A surface rich in alanine and glycine gives a binder few side chains to grip. This site, on ribosomal RNA small subunit methyltransferase E from Actinomycetes, posed that problem: a largely helical patch of small residues, interspersed with charged ones. All structures and effects described here were computed, and none came from a binding measurement.

Target sequence: MTAPVFVCSDLAGAAPGTTVVLDGPEGRHAVSVKRLRAGEDVVLTDGLGAGVHATVAAAEGKDRLVVTVTEVRDEPAPRPRLVVVQALPKGDRGELAVETMTETGVDAVVPWAAARCITQWKGERGVKALGKWRATAREAGKQSRRLRFPEVAELCTTRQVAALLAGAAFAAVLHEEGSLPLAGAPLPAEGDVVLVVGPEGGVAPEELAAFEAVGAKPYRLGPTVLRTSTAGTAAAAVLLARSGRWG

Starting nanobody: EVQLVESGGGLVQPGGSLRLSCAASGVTESDSAMGWFRQAPGKGREFVATHVLFNGRVRTNYADSVKGRFTISRDNAGNSVYLQMNSLRAEDTAVYYCLFLVLEYFLRPSGPYYWGQGTQVTVSS

Predicted complex (target, then binder):
Amino acid sequence: MTAPVFVCSDLAGAAPGTTVVLDGPEGRHAVSVKRLRAGEDVVLTDGLGAGVHATVAAAEGKDRLVVTVTEVRDEPAPRPRLVVVQALPKGDRGELAVETMTETGVDAVVPWAAARCITQWKGERGVKALGKWRATAREAGKQSRRLRFPEVAELCTTRQVAALLAGAAFAAVLHEEGSLPLAGAPLPAEGDVVLVVGPEGGVAPEELAAFEAVGAKPYRLGPTVLRTSTAGTAAAAVLLARSGRWG
Amino acid sequence: EVQLVESGGGLVQPGGSLRLSCAASGVTESDSAMGWFRQAPGKGREFVATHVLFNGRVRTNYADSVKGRFTISRDNAGNSVYLQMNSLRAEDTAVYYCLFLVLEYFLRPSGPYYWGQGTQVTVSS
């Protein structure tokens, strides 16, 4: 059983033998919910690649965990970095997409307001929806024992997605009728690999034209049709295996 | 407001060459993609080639069907794009449309894509 992971934003100066205090909501979760005791192992991470393995020295009150660092880890930024542009799925399926992509190893998720999206993130509802995606990525990152959680960007328009694709080292649009198999795609050693996942109604012709204009190509993933909520995760698995990140 | 004027189309025999031009007006200096799509009778519009200027870097992109035969270039001011089409084949027959796409992150509320009126290329023996 691997040690549980907690988020600690301040790991500066951590070294074997030093003490770190976990407090606030994370400290309460560790002490009062998980009920950790002296001698148990934990991992603390800032979610940005810095991490420590530590042993609990004390649980104080209801919300303060004191740990002694046993090992310092640093998870460098991945090469290549895998970015999934996720058109807003129907209902609660967006959180499922974020959760499974996080567990698989995706490095960034970009919510996209595609023309054919039924779901719209407007006003206070939009702020709340983005917050749910970000919370999902953080929790899935902890549950999957990541030291570097995926970034969940602000909602992007099609033009903003095109700009992202223009800067990518490899850019693909997942499309059922794509002529190119993603499994055989030429992958870069460094930079961003950016994948676009369309809404249930598909990528509109003008959107595909904009993406092709900046170097993205339509790719098919496999012989079956995947839903918007699962396509990003399946594609990530293929690319992570191909890039060597999964060994 | 951006306007695009294409020129250079015409009738040519298989194996021949044509050079298409597209001049943009109303453009300010900015990151952008300029290039060409084509549409044959009864078919959808398909990507041909683009020249992308983004973050000080230039990239060119080509459809697989035209690689090695077509070359895209852009003038120093960035307002005109050219497509040199060599070794033309019957399947290259189409109306060729210029595309201009602004790649600005957050500043332009106007429409993101600008298309020309098209120029006919006919490859016939």

Residues are numbered sequentially along each chain, not by an antibody scheme. In the starting model, the binder's CDR2 lay against target Ala163, Ala166, Gly167 and Ala213, while CDR3 reached from Arg159 to Val214. The framework met target Ala209 and Glu212, hydrogen-bonded to Glu206 and formed a salt bridge with Lys217.

## Mutant 1

Together, Thr50Lys, Leu103Ile and Tyr105Leu made for a far worse predicted binder. In CDR2, Thr50 had hydrogen-bonded to the backbone of target Ala213. In CDR3, Leu103 had rested against target Ala162 and Val214, and Tyr105 had grazed Gln160 and Ala163. The mutant could not be placed reliably, and no single change could be blamed.

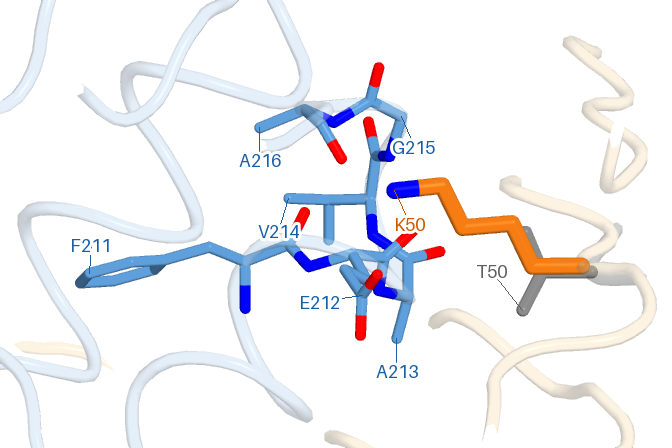
Thr50Lys overlaid on the earlier pose near target Glu212, Ala213 and Val214, with the old side chain gray, the new one orange and the target blue. Only one of the repeated predictions is pictured each time, with dashes for its possible hydrogen bonds; the description keeps to bonds found in a majority of the models.

## Mutant 2

When Phe54Leu, Leu99Gln and Gly111Pro were introduced, predicted binding declined sharply. Phe54 of CDR2 had covered target Ala163, Ala166 and Gly167, a flat patch suited to a ring. Leu99 and Gly111 of CDR3 had only brushed target Ala213 and Arg159, respectively. No dependable pose emerged, and the changes' effects could not be separated.

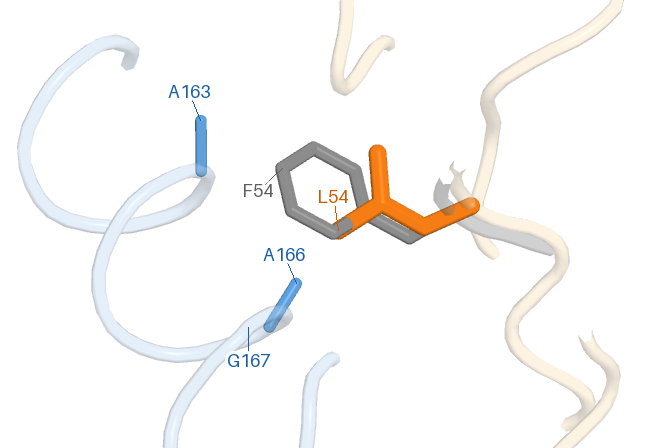
Phe54Leu overlaid on the earlier pose beside target Ala163, Ala166 and Gly167.

## Mutant 3

Of the starting design and the Arg59Ile mutant, the better predicted binder was the starting design. Arg59 in CDR2 had hydrogen-bonded to the backbone of target Ala166 and Ala168. Isoleucine, whose side chain cannot donate hydrogen bonds, kept only a faint contact with Ala166, which probably explained the loss.

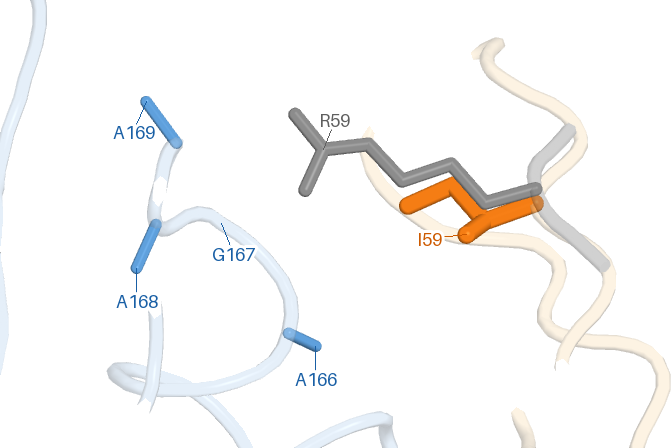
Arg59Ile beside target Ala166, Gly167 and Ala168.

## Mutant 4

With Leu101Gln, the binder ranked far below the starting design in the prediction. Leu101 in CDR3 had sat against target Ala210, and the mutant had no trustworthy pose. An alanine methyl group offers an amide no partner, so this spot seemed to need a nonpolar side chain.

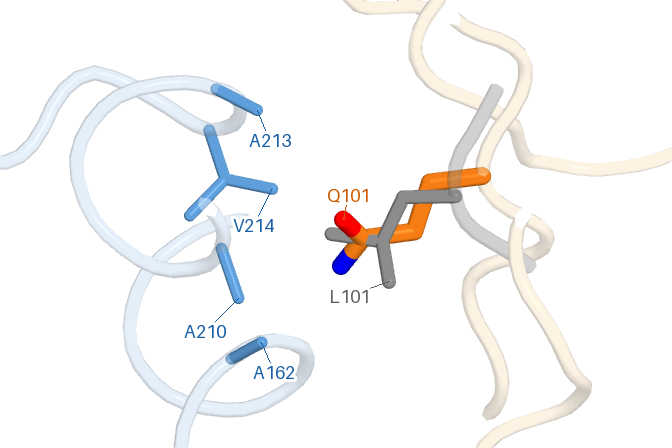
Leu101Gln among target Ala162, Ala210, Ala213 and Val214.

## Mutant 5

The Leu101Val mutant was predicted to perform worse than the starting design. The shorter side chain only skimmed target Ala210 and Ala213. Binder Phe37 and Leu99 gained contacts with target Glu212 and Ala209, respectively, while binder Asn61 left Gly215. Position 101 apparently needed leucine's reach as well as its hydrophobicity.

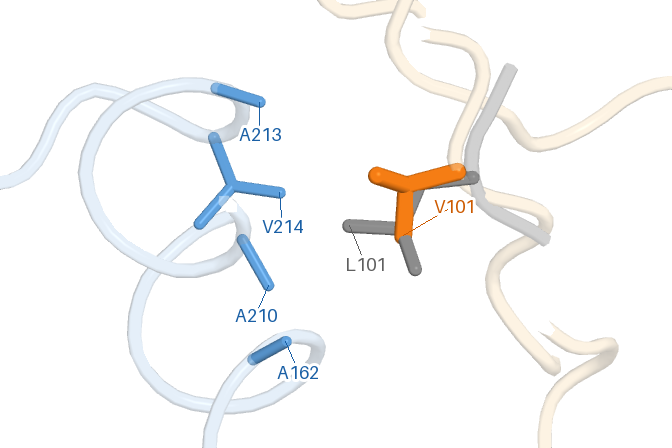
Leu101Val near target Ala210 and Ala213.

## Mutant 6

Pro112Tyr made for a better predicted binder and became the best design so far. This CDR3 proline had leaned on target Arg159, and the larger tyrosine spanned both Arg159 and Thr158. Binder Glu104 and Phe106 also gained backbone hydrogen bonds to Arg159. Either the broader contact or a resettled loop could have helped.

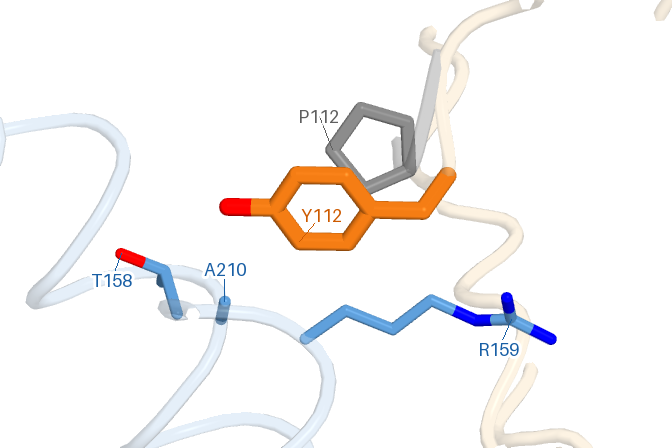
Pro112Tyr beside target Thr158 and Arg159.

## Mutant 7

When Leu99Asn was added to the Tyr112 design, predicted binding declined. Both side chains made only marginal contact with target Ala213. Elsewhere, binder Tyr113 gained contact with target Ala210, but framework Trp115 lost its hydrogen bond to target Glu206. The cost may therefore have been indirect.

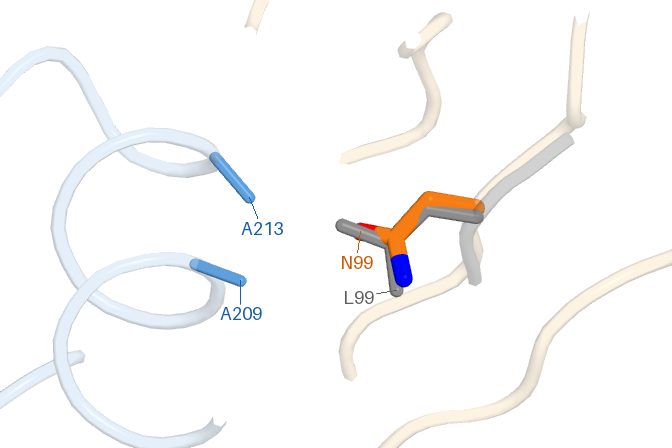
Leu99Asn near target Ala209 and Ala213.

## Mutant 8

Between the best design so far and the Tyr112Leu mutant, neither was clearly the better predicted binder, and tyrosine stayed. Leucine gave up target Thr158 and scarcely reached Arg159, while a backbone hydrogen bond to Arg159 passed from binder Glu104 to Gly111. Neither the ring nor its Thr158 contact appeared essential.

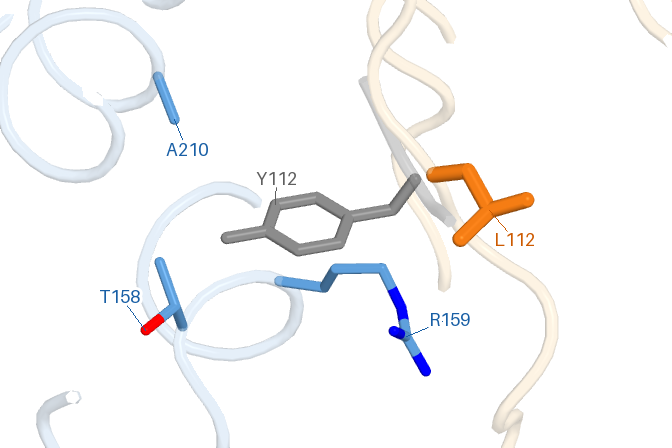
Tyr112Leu beside target Thr158 and Arg159.

## Mutant 9

With Ala33Phe, the binder's predicted rank fell far below the best design so far. This CDR1 alanine had lightly touched target Ala213 and Val214, and the mutant found no convincing placement. There was probably no room for a ring so close to the helix.

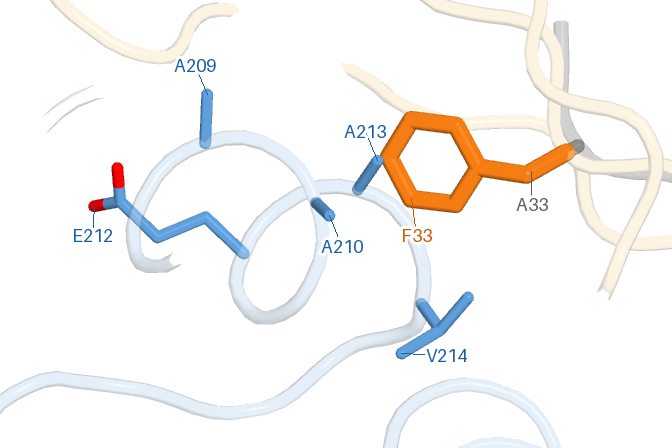
Ala33Phe overlaid on the earlier pose near target Ala213 and Val214.

## Mutant 10

The Tyr112His mutant was computed to perform worse than the best design so far. Histidine stayed against target Arg159 but missed Thr158. Binder Phe106 lost its backbone bond to Arg159, while Tyr113 gained contact with target Ala210. Since leucine had also missed Thr158 without penalty, histidine's greater polarity was a likelier cause.

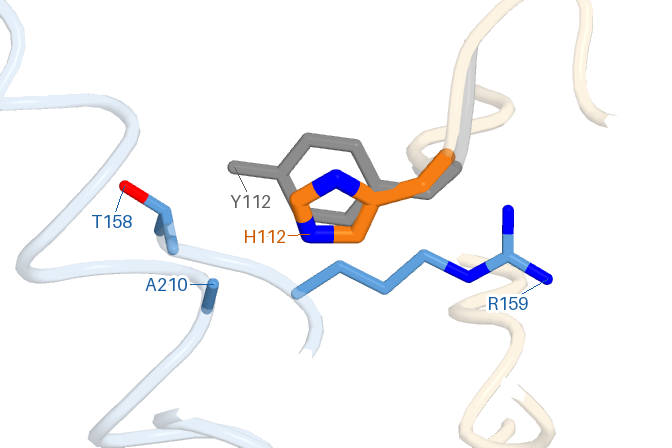
Tyr112His beside target Thr158 and Arg159.

## Mutant 11

Thr50Val made for a far worse predicted binder, with no reliable pose. Valine nearly matches threonine in shape but lacks its hydroxyl. This pointed to the hydrogen bond with the backbone of target Ala213 as an anchor, consistent with the earlier loss in the mutant carrying Lys50.

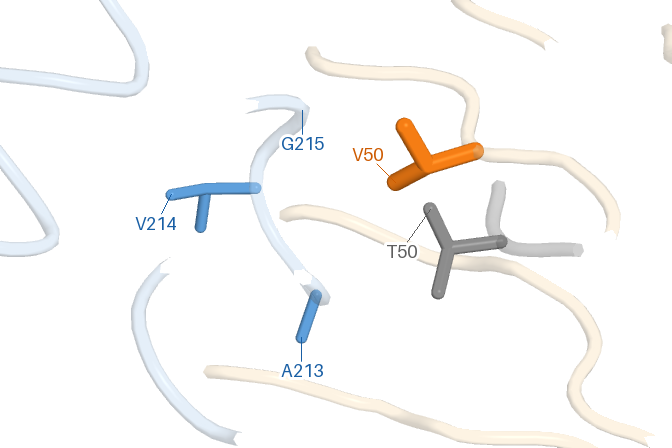
Thr50Val overlaid on the earlier pose beside target Ala213, Val214 and Gly215.

## Mutant 12

When Pro109Ser was introduced, predicted binding improved, and the change was carried forward alongside Tyr112. Neither residue at this CDR3 position held a lasting contact with the target, so contacts did not explain the gain. Removing proline's constraint may have eased the loop.

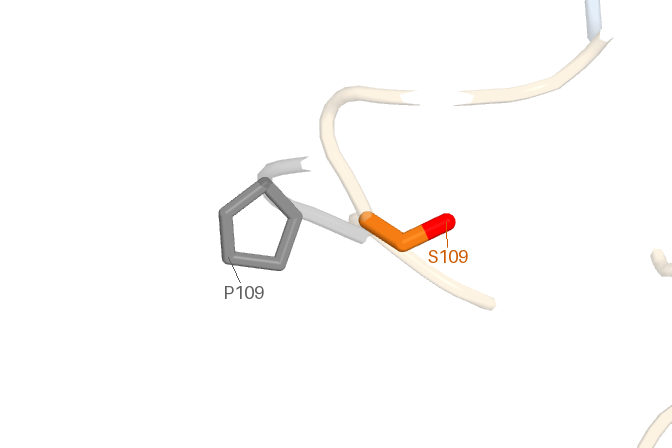
Pro109Ser, with no target residue near enough to draw.

## Mutant 13

Of the best design so far and a mutant adding Val102Asp, Leu107Ser and Gly111Lys, the better predicted binder was the mutant, and all three changes were kept. These CDR3 positions converged on target Arg159. Asp102 formed a salt bridge with it, where valine had hardly made contact. Ser107 retained leucine's backbone hydrogen bond and added another hydrogen bond and close packing. Lys111 bonded to Arg159 through the backbone, where glycine had made no stable contact.

Binder Ser109 also gained a backbone bond to Arg159, and Tyr105 one to target Gln160, while Glu104 lost its bond to Arg159. Surrounding an arginine with a carboxylate and other acceptors made chemical sense, but no change could be credited alone.

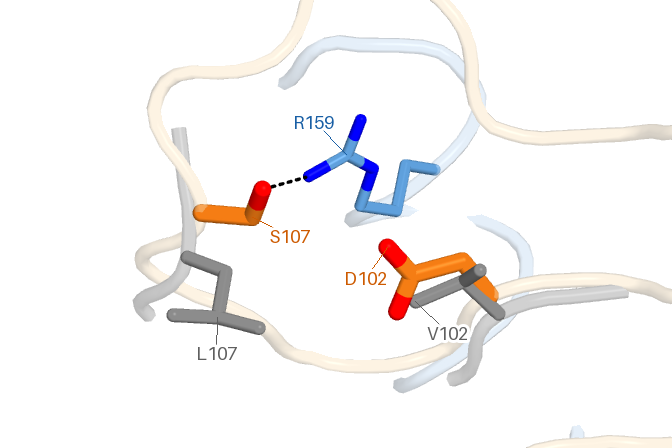
Leu107Ser and Val102Asp around target Arg159.

## Mutant 14

With Leu103Glu, the binder was predicted to rank far below the best design so far. Leucine had nestled against target Ala162 and Val214, whereas glutamate held no persistent contact. Binder Val52 and Phe106 moved onto Val214, with Phe106 also meeting Ala163, but Tyr105 lost target Gln160 and Tyr112 lost Thr158. The nonpolar patch seemingly rejected the charge, rearranging the loop.

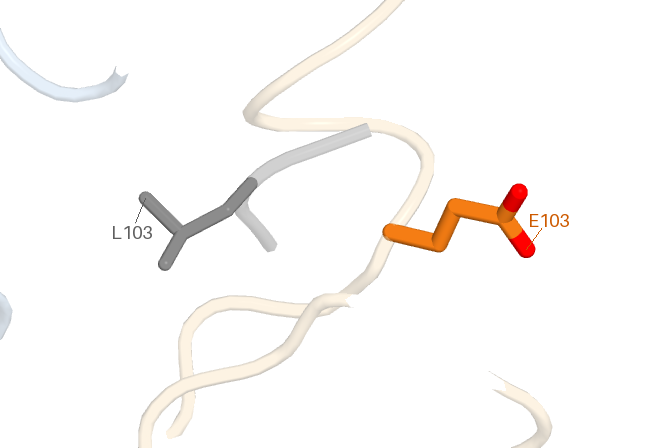
Leu103Glu with the old binder laid onto the new pose and no target residue near enough to draw.

## Mutant 15

The Tyr105Phe mutant performed on par with the best design so far in the prediction and was not adopted. Phenylalanine preserved the packing and backbone hydrogen bond with target Gln160 and additionally reached Leu164. The tyrosine hydroxyl appeared dispensable.

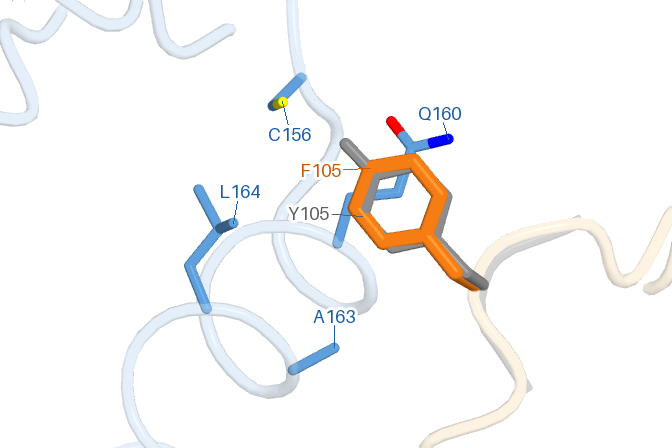
Tyr105Phe near target Gln160 and Leu164.

## Mutant 16

Tyr105Trp left predicted binding essentially unchanged, and tyrosine stayed. Tryptophan kept both interactions with target Gln160 and spread over Cys156, Ala163 and Leu164. The position accepted each aromatic ring tried, but wider contact brought no evident benefit.

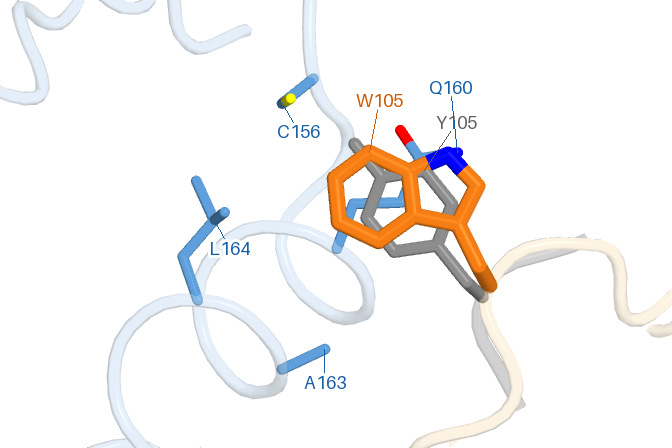
Tyr105Trp among target Cys156, Gln160, Ala163 and Leu164.

## The resulting design

The best design overall was mutant 13, carrying Val102Asp, Leu107Ser, Pro109Ser, Gly111Lys and Pro112Tyr, all in CDR3. It was predicted to bind far better than the start, with a confidently modelled interface.

Final sequence: EVQLVESGGGLVQPGGSLRLSCAASGVTESDSAMGWFRQAPGKGREFVATHVLFNGRVRTNYADSVKGRFTISRDNAGNSVYLQMNSLRAEDTAVYYCLFLDLEYFSRSSKYYYWGQGTQVTVSS

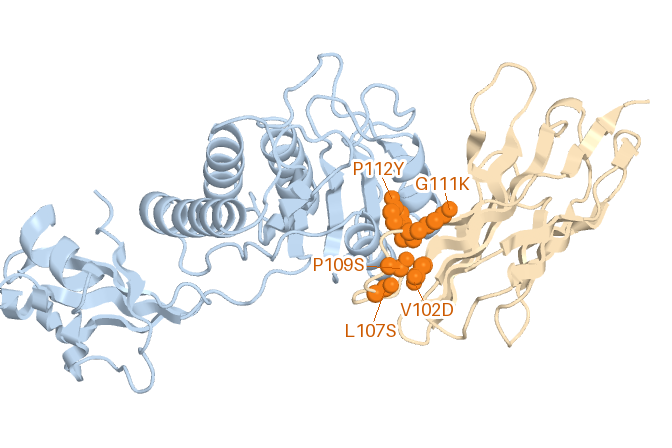
The whole final complex, with the target pale blue, the binder pale orange and the changed side chains as orange spheres.

## What the site asked of a binder

The predictions favored hydrogen bonds to the target's exposed backbone, from binder Thr50 to Ala213 and from binder Arg59 to Ala166 and Ala168. They also favored leucines at binder positions 101 and 103, against target Ala210, Ala162 and Val214. Binder Phe54 and the framework contacts, including Asp64 with target Lys217 and Trp115 with target Glu206, persisted but were never changed in isolation.

The predicted gains came from the loop around target Arg159: tyrosine or leucine at binder position 112, serine in place of proline at 109, and Asp102, Ser107 and Lys111 as a set. Any of the three aromatics tried served at 105. The predictions argued against bulk at binder position 33, asparagine at 99, histidine at 112, shorter or polar residues at 101, a negative charge at 103, and removing the hydrogen-bond donors at 50 and 59.